User: Which surface of this cystatin-A1-like protein from Hyloidea does the antibody Fv cover?

Target: MCDVCTLGLACRAALTMESKVLLGGMGAEKPAIPEIQAVCDSVKTEFLKRCGVNAAKFEAVKYRQQVVAGMNYLVKVWLGGDEYCHVLIHEPLPCTGEKPSLGRYQLGKTEQDAMDCI

Starting Fv: VH: EVQLVQSGAEVKKPGESLKISCKGSGYTSTNDIIGWVRQMPGKGLEWMGDININVSIITYSEKFKVQVTISADKSISTAYLQWSSLKASDTAMYYCAREGSPSKHSAVLYLQYWGQGTLVTVSS VL: DIVMTQTPLSLSVTPGQPASISCRSSQSVLFLFGENRLHWYLQKPGQSPQLLIYKASTRASGVPDRFSGSGSGTDFTLKISRVEAEDVGVYYCSQNFGLTTTFGQGTKVEIK

Computed backbone of the complex, before any changes:
């Protein structure tokens, strides 16, 4: 799964149009801040619908970011209990008036799992 | 083999309620998104909304969000489309459709499997 | 909502000749990783719609290779290299970039 995103050169090239190549271009992990939680909340309904996971919580824990035409966020989200996921979210430039959009994700993560691919 | 079987045709009068169903079979995915699509006589396709049956999360088209209720019964893999008060303009064919099974990493986002349709006729 | 506009709305084709259908979206449907969230469906007479092409250019299982999709962003094309009698019906493009789905108006393809 991670290898598809990491190994996909054509995928990486397409990302330079709208977002940067993910894992090689992402900054260091940082603790989540309220602005990141707001970005997660904006895609929460889509994420829960698409992944089919019942989640007691949806709390951003930490994130990495990448400047593109807008911003990409790779976010560790706590779903309650021992369940975490990694979620890629694209935030367009504010001037577009567009809302953040859900990218790829990985379910079944632990608190300690590194956000090194998606 | 994935199958979606819809309830039978309905003939109703304006003001009556109606609940039609779409039962899925032939799959074991925990991510089961069923959408509803209206086709008025001689017209094109209109997406009304969808539901993930497993978590009961619903999205409505703005046009339809106050006209219909989408629901599901997970225990029998069935989605429902419901009107509290039918209008003559609700006369149409109603299809249910299912997204393909998503991976752990991304949504599928297209309607791969379709039911046979339920014809609803509303006339005085 | 993202408006999907198809042209032409009706197309009459001699058997064995090519056909081309255009779909334009009011906003880009190009998503992350170069993924165009644009799909094509065929509704044959008296039948339910069926998936034909997904993500702009990938044929669904069992779809003949005479069908091809192309385009990116806002402008998309479905081509049938040699139209056969079984290809008669109404073709719809659709998008689901966000949480909602919208369809084009449909293009009716007939054999003349």
């Amino acid at each position: 799964m991670c290898d598809v995103c990491t190994l996909g050169l054509a995928c990486r090239a397409a990302l330079t149009m709208e977002s940067k190549v993910l894992l090689g271009g992402m900054g260091a992990e940082k603790p989540a801040i309220p602005e990141i939680q707001a970005v997660c909340d904006s895609v929460k309904t889509e994420f829960l619908k698409r992944c089919g996971v019942n989640a007691a919580k949806f709390e951003a824990v930490k994130y990495r970011q990448q400047v593109v035409a807008g911003m990409n966020y790779l976010v560790k989200v706590w779903l309650g209990g021992d369940e975490y996921c990694h979620v890629l979210i694209h935030e367009p430039l504010p001037c577009t008036g567009e809302k953040p959009s859900l990218g790829r994700y990985q379910l079944g993560k632990t608190e300690q799992d590194a956000m090194d691919c998606i | 083999e994935v199958q979606l079987v819809q309830s039978g045709a309905e003939v109703k009068k304006p003001g009556e309620s109606l609940k039609i169903s779409c039962k899925g079979s032939g799959y074991t995915s925990t991510n089961d998104i069923i959408g509803w699509v209206r086709q008025m006589p001689g017209k094109g396709l209109e997406w009304m909304g969808d539901i993930n049956i497993n978590v009961s999360i619903i999205t409505y088209s703005e046009k339809f969000k106050v006209q219909v209720t989408i629901s599901a019964d997970k225990s029998i893999s069935t989605a429902y489309l419901q009107w509290s008060s039918l209008k003559a303009s609700d006369t149409a064919m109603y299809y249910c459709a299912r997204e393909g099974s998503p991976s752990k990493h991304s949504a599928v986002l297209y309607l791969q499997y379709w039911g046979q349709g339920t014809l609803v006729t509303v006339s005085s | 909502d993202i408006v999907m506009t198809q042209t032409p709305l009706s197309l009459s084709v001699t058997p064995g000749q090519p056909a081309s259908i255009s779909c334009r979206s009011s906003q880009s449907v190009l998503f992350l990783f170069g993924e165009n969230r644009l799909h094509w469906y065929l509704q044959k007479p008296g039948q339910s719609p069926q998936l034909l092409i997904y993500k702009a250019s990938t044929r669904a299982s069992g779809v003949p290779d005479r069908f091809s999709g192309s385009g990116s962003g806002t402008d998309f094309t479905l081509k049938i290299s040699r139209v056969e009698a079984e290809d008669v019906g109404v073709y719809y493009c659709s998008q689901n970039f966000g949480l909602t789905t919208t369809f084009g108006q449909g293009t009716k393809v007939e054999i003349k």

Advisor: It covers the end of a helix, around target Lys49 and Arg50, and the neighbouring strands. The structures and binding outcomes here are all predictions, with no experiment behind them. Binder residues carry VH or VL, all others are the target's, and numbering is sequential along each chain.

User: Up, down or flat: how does a candidate with VH Asn52 to Leu, VH His105 to Tyr and VL Phe31 to Tyr affect binding?

Advisor: Down, by prediction, so the start remains the running best. VH Asn52 hydrogen-bonds to the Lys49 backbone, VH His105 pairs backbones with Tyr105, and VL Phe31 lies on Ser101 through Gly103. The candidate has no reliable pose to show which change hurts.

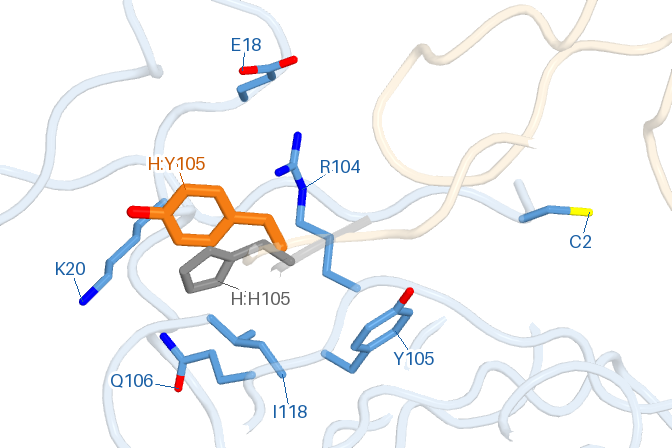
VH His105 to Tyr near target Arg104, Tyr105 and Gln106, with the old side chain gray, the new one orange and target residues blue. In every panel, a dashed line is a polar contact in that particular model; the text follows the consensus of the predictions, so the two can differ.

User: Do VL Phe33 to Glu and VL Phe97 to Gln do anything to binding?

Advisor: Yes, they strengthen predicted binding, and both carry forward. VL Glu33 gives up packing against Leu88 and Arg104, while VL Gln97 newly grazes Ser101. Elsewhere, VL Leu99 gains contact with Thr45 and a backbone hydrogen bond to Lys49, so a better fit on the helix may be responsible.

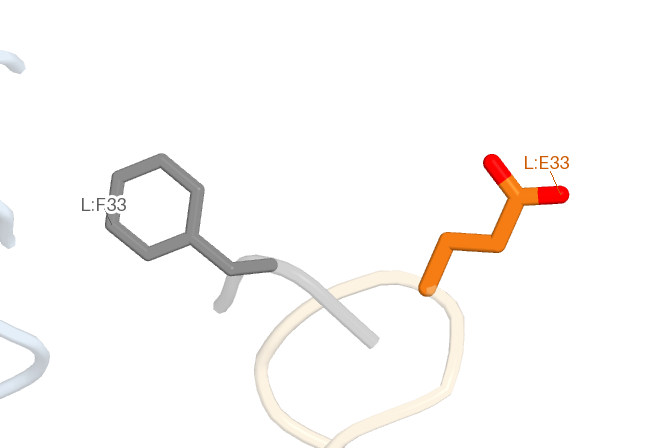
VL Phe33 to Glu, with the old binder laid onto the new pose and no target residue near enough to draw.

User: Do VH Ile57 to Tyr and VL Phe31 to His undermine what the running best does well?

Advisor: Yes, predicted binding falls sharply. VH Ile57 rests against Leu48 and Lys49, and VL Phe31 against the strand around Leu102. More polar replacements may suit these patches poorly, though no dependable pose confirms it.

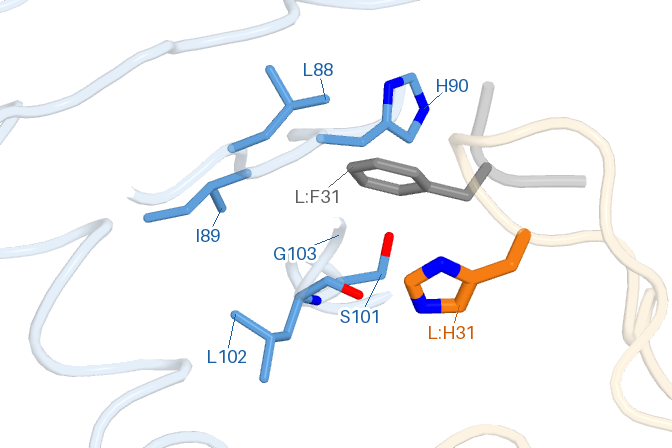
VL Phe31 to His beside target Leu88, His90 and Leu102.

User: What's the verdict on VH Asn31 to Glu with VL Gln27 to Arg?

Advisor: Favourable: modelled binding improves, making this the running best. VH Glu31 loses the hydrogen bond to the Arg50 backbone, but VL Arg27 settles against Glu98, which glutamine only brushes, plausibly helped by opposite charges. VH Asp50 also gains packing on Lys49, and VH His105 a further hydrogen bond to the Tyr105 backbone.

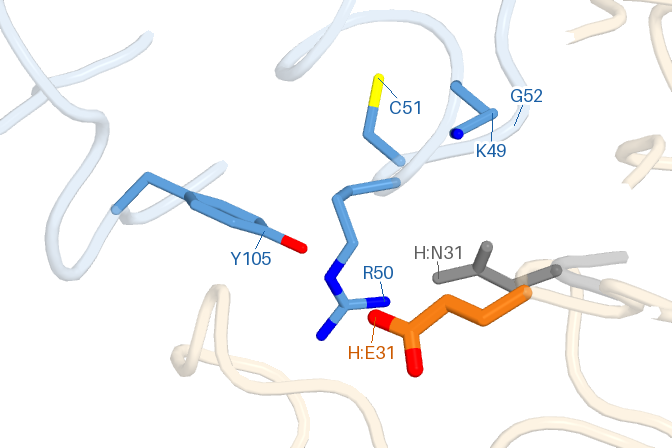
VH Asn31 to Glu near target Arg50 and Cys51.

User: Up, down or flat for VH Glu31 to Asp with VL Arg37 to Phe?

Advisor: Far down, in the prediction. VH Glu31 hardly touches Arg50, whereas VL Arg37 hydrogen-bonds to the Leu102 backbone. A phenyl ring cannot make that bond, a possible cause, but the candidate's placement is uncertain.

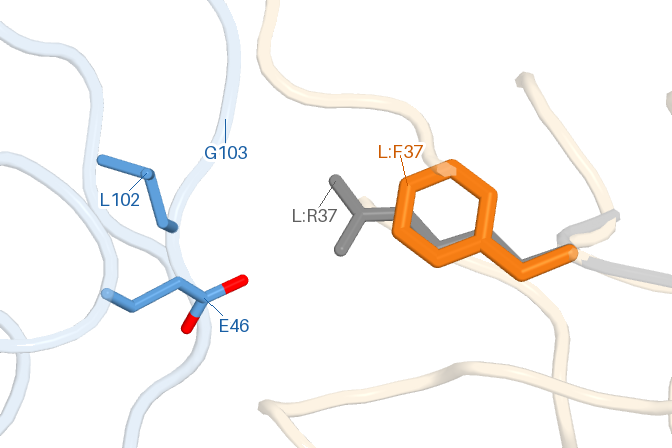
VL Arg37 to Phe, laid onto the earlier pose, near target Glu46, Leu102 and Gly103.

User: Does combining VH Ser106 to Thr, VH Ala107 to Lys and VL Gly98 to Glu do anything?

Advisor: Yes, it greatly weakens computed binding. VH Thr106 reaches Arg104 and VL Glu98 still only skims Glu46, while VH Lys107 keeps the backbone bond to Arg50 but loses alanine's packing on Leu102. VL Arg37 ends up near Arg50, suggesting charge repulsion as well as a poorer fit.

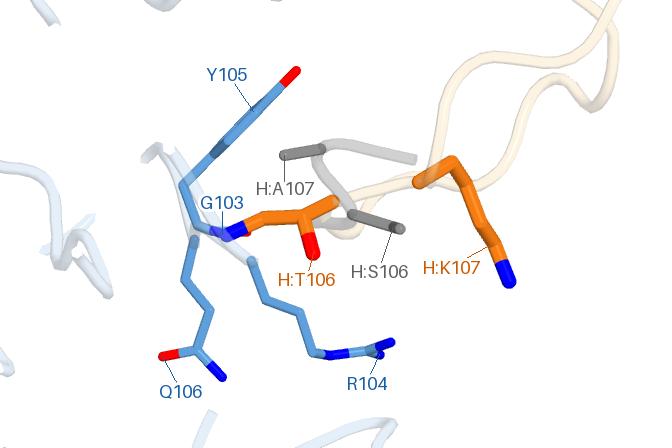
VH Ala107 to Lys and VH Ser106 to Thr near target Arg104 and Tyr105, with the old binder laid onto the new pose.

User: Do VH Asn52 to His and VH Ser106 to Phe undermine the running best?

Advisor: Yes, severely, as modelled. VH Asn52 bonds to the Lys49 backbone, and VH Ser106 sits at the fringe of Arg50 and Tyr105. A ring may be too bulky in serine's place, but there is no trustworthy pose to check.

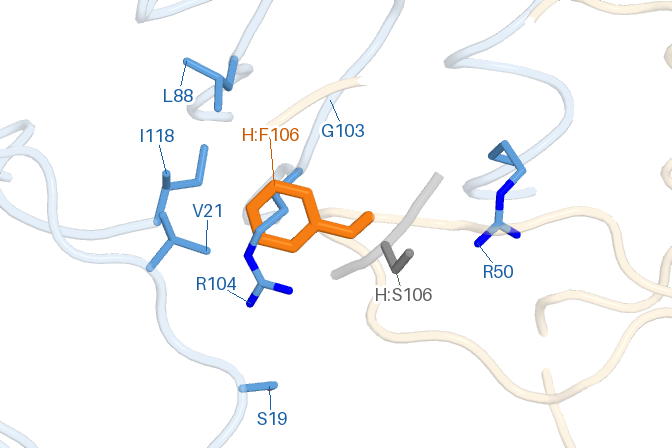
VH Ser106 to Phe, laid onto the earlier pose, near target Arg50, Gly103 and Arg104.

User: What's the verdict on VH Asn52 to His with VH Thr59 to Asp?

Advisor: Unfavourable, with weaker predicted binding. VH His52 keeps the bond to the Lys49 backbone and adds contact with Gly52, while VH Asp59 replaces a hydrogen bond to Lys49 with a salt bridge. VH Asp50 loses its packing there, but the contacts don't clearly explain the decline.

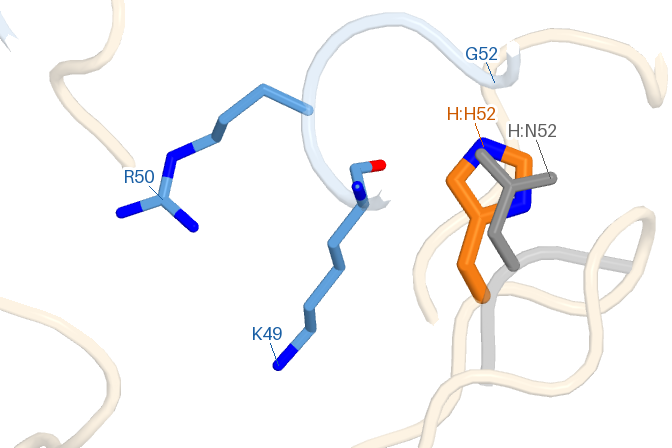
VH Asn52 to His beside target Lys49, Arg50 and Gly52.

User: Up, down or flat for VH Glu31 to Asn, VH Lys104 to Pro and VL Gln97 to Phe?

Advisor: Up, by prediction, and all three enter the running best. The restored VH Asn31 bonds to the Arg50 backbone again, and VL Phe97 packs against Ser101, where glutamine by now has no steady contact. VH Pro104, like lysine, only grazes Tyr105. It might stiffen CDR-H3, but no substitution can take sole credit.

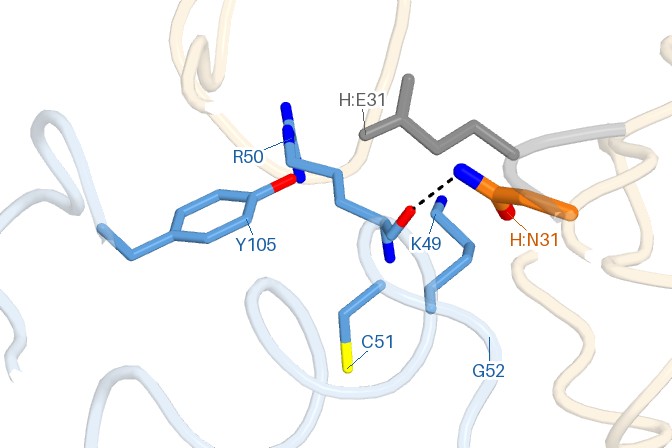
VH Glu31 to Asn near target Arg50 and Cys51.

User: Do VH Val55 to Ile and VL Arg37 to Tyr change binding at all?

Advisor: Yes, it is expected to be much weaker. VH Val55 covers Gly52, Val53 and Asn54, while isoleucine keeps only Gly52. VL Tyr37 preserves the bond to the Leu102 backbone, yet the pose shifts and VL Leu99 loses Thr45 and Lys49. The new shapes may unseat the Fv.

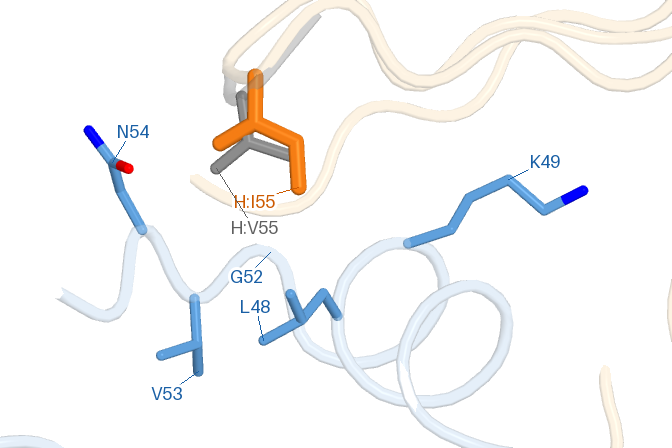
VH Val55 to Ile beside target Gly52, Val53 and Asn54.

User: Do VH Ile33 to Glu, VH Asp50 to Tyr and VL Leu99 to Glu undermine the running best?

Advisor: Yes, predicted binding drops steeply, with no convincing pose. All three original residues engage Lys49. Tyrosine cannot keep the VH Asp50 salt bridge, and VL Glu99 would put an acid where leucine meets Glu46, so mismatched charges are a plausible cause.

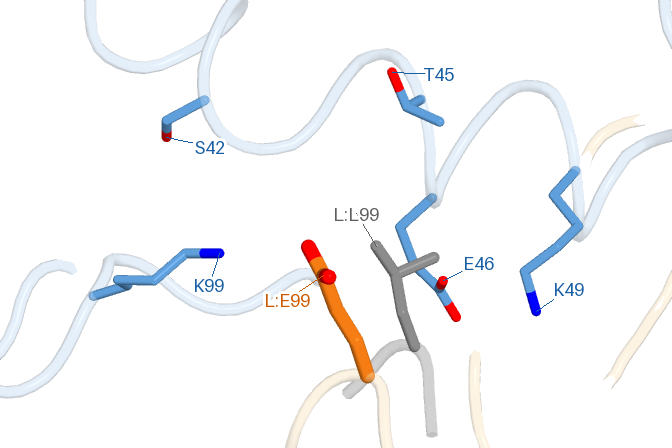
VL Leu99 to Glu near target Thr45, Glu46 and Lys49.

User: What's the verdict on VH Ile33 to Tyr, VH Pro104 to Phe and VL Phe97 to Gln?

Advisor: Unfavourable, with far weaker modelled binding. VH Tyr33 loses isoleucine's packing on Lys49, and VL Gln97 lets go of Ser101, while VH Phe104 still just brushes Tyr105. VH Asp50 also stops packing on Lys49, so a looser fit around that lysine may matter.

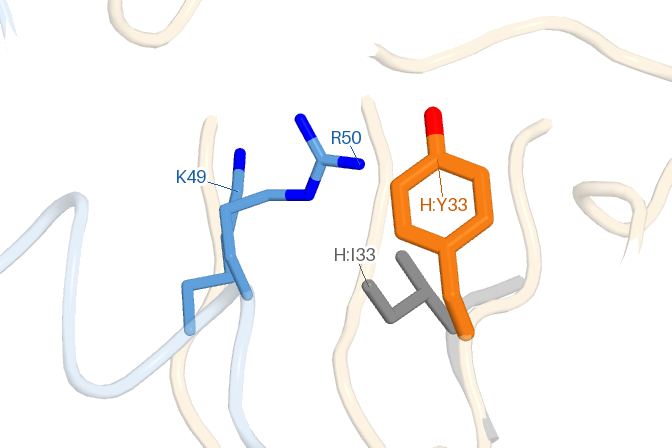
VH Ile33 to Tyr beside target Lys49 and Arg50.

User: Up, down or flat for VH Val55 to Tyr, VH Ser106 to Arg and VL Phe31 to Met?

Advisor: Sharply down, as computed, and the pose moves. VH Tyr55 adds hydrogen bonds to the Gly52 and Asn54 backbones. However, VH Arg106 brings positive charge near Arg104, and VL Met31 only skims the strand surface that phenylalanine covers. Those costs probably outweigh the gains.

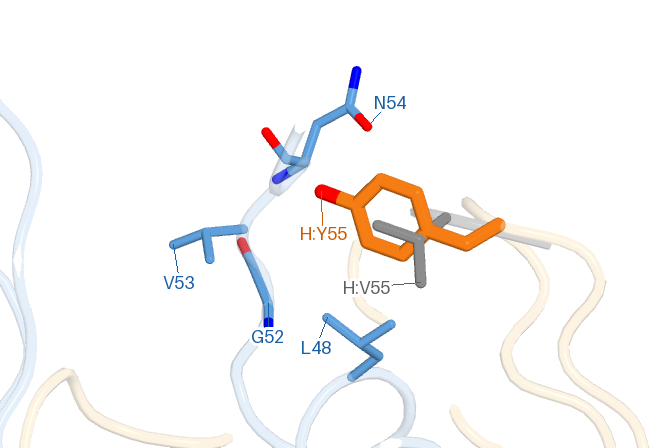
VH Val55 to Tyr beside target Gly52, Val53 and Asn54.

User: Do VH Thr59 to Val, VH Ala107 to Leu and VL Leu99 to His have any effect?

Advisor: Yes, they weaken predicted binding greatly. Valine lacks the hydroxyl that VH Thr59 offers Lys49, VH Leu107 may crowd Leu102, and VL His99 may fit Thr45 and Glu46 less well than leucine. Without a settled pose, these remain inferences.

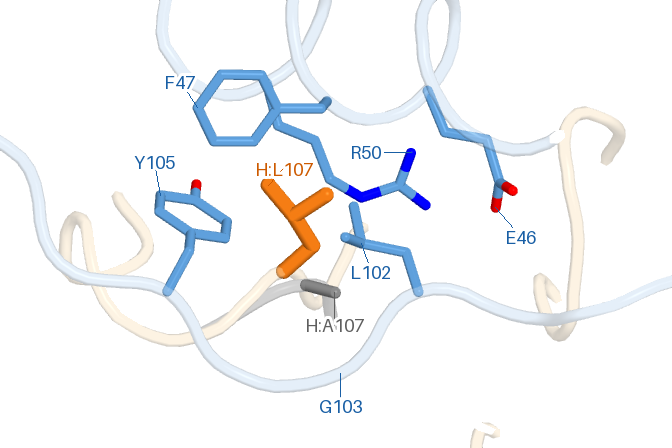
VH Ala107 to Leu, laid onto the earlier pose, near target Arg50 and Leu102.

User: Do VH Pro104 to Met and VL Leu32 to Arg undermine the running best?

Advisor: Yes, by a wide predicted margin. VH Met104 stays at the edge of Tyr105. VL Arg32 trades packing on Asn72 and His90 for Leu88 and a bond to the Ile118 backbone, but approaches Arg104, which likely repels it.

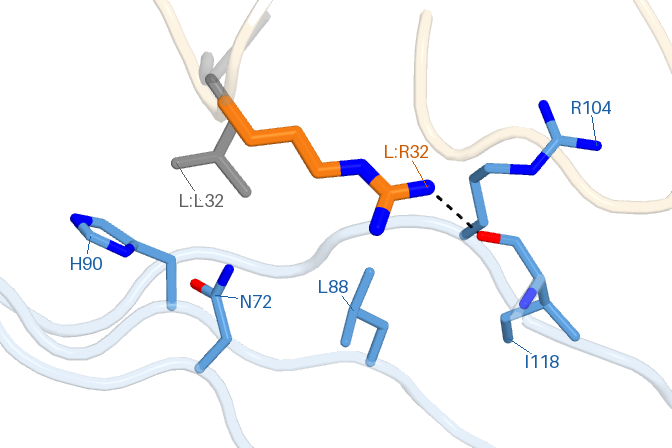
VL Leu32 to Arg among target Leu88, His90, Arg104 and Ile118.

User: What's the verdict on VH Thr59 to Tyr, VH His105 to Ser and VL Phe31 to Ser?

Advisor: Unfavourable: expected binding is far weaker, and the pose is unresolved. Tyrosine may be too large to copy threonine's bond to Lys49. The serines may be too short to replace histidine's bond to the Tyr105 backbone or phenylalanine's broad strand contact.

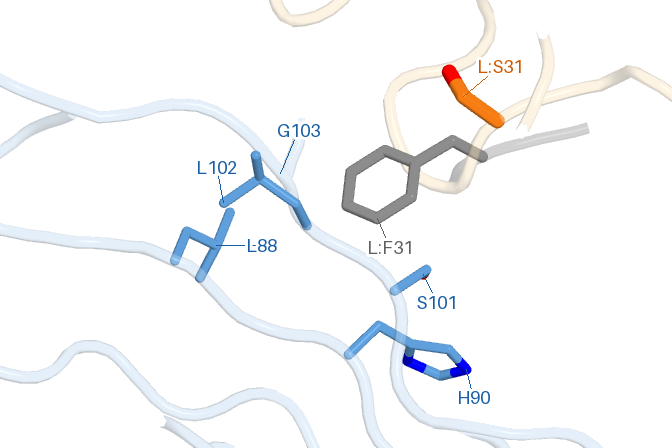
VL Phe31 to Ser near target Leu88, His90 and Leu102.

User: Which candidate is best overall, and what does this target want?

Advisor: The best differs from the start by VH Lys104 to Pro, VL Gln27 to Arg and VL Phe33 to Glu. Its predicted binding is far better, with moderate confidence in the interface.

Its sequence: VH: EVQLVQSGAEVKKPGESLKISCKGSGYTSTNDIIGWVRQMPGKGLEWMGDININVSIITYSEKFKVQVTISADKSISTAYLQWSSLKASDTAMYYCAREGSPSPHSAVLYLQYWGQGTLVTVSS VL: DIVMTQTPLSLSVTPGQPASISCRSSRSVLFLEGENRLHWYLQKPGQSPQLLIYKASTRASGVPDRFSGSGSGTDFTLKISRVEAEDVGVYYCSQNFGLTTTFGQGTKVEIK

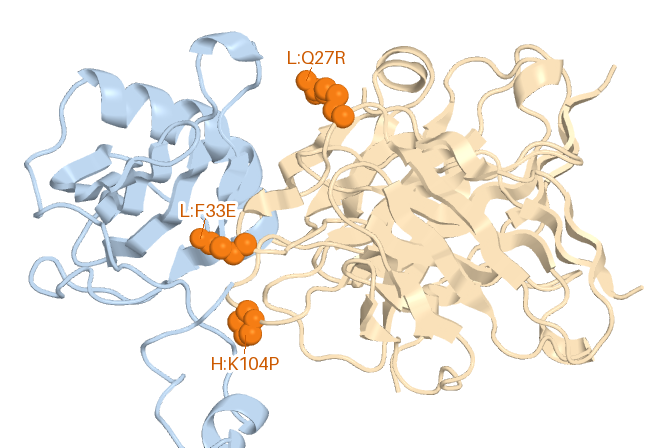
The whole final complex, with the target pale blue, the binder pale orange and side chains that differ from the start as orange spheres.

Because substitutions come in groups, individual preferences are inferred. On the helix, the predictions favour surrounding Lys49 with acidic VH Asp50, small polar VH Asn52 and VH Thr59, and aliphatic VH Ile33, VH Ile57 and VL Leu99, with compact VH Val55 on the adjoining loop. Arg50 takes hydrogen bonds from VH Asn31 and the backbones of small VH Ala107 and VL Gly98, plus packing from VH Leu109.

On the strands, they favour aromatic VL Phe31 and VL Phe97 and nonpolar VL Leu32, with VL Arg37 and VH His105 bonding to the target backbone. They disfavour extra bulk around Lys49 or at VH positions 106 and 107, acids facing Glu46, and positive charge near Arg104.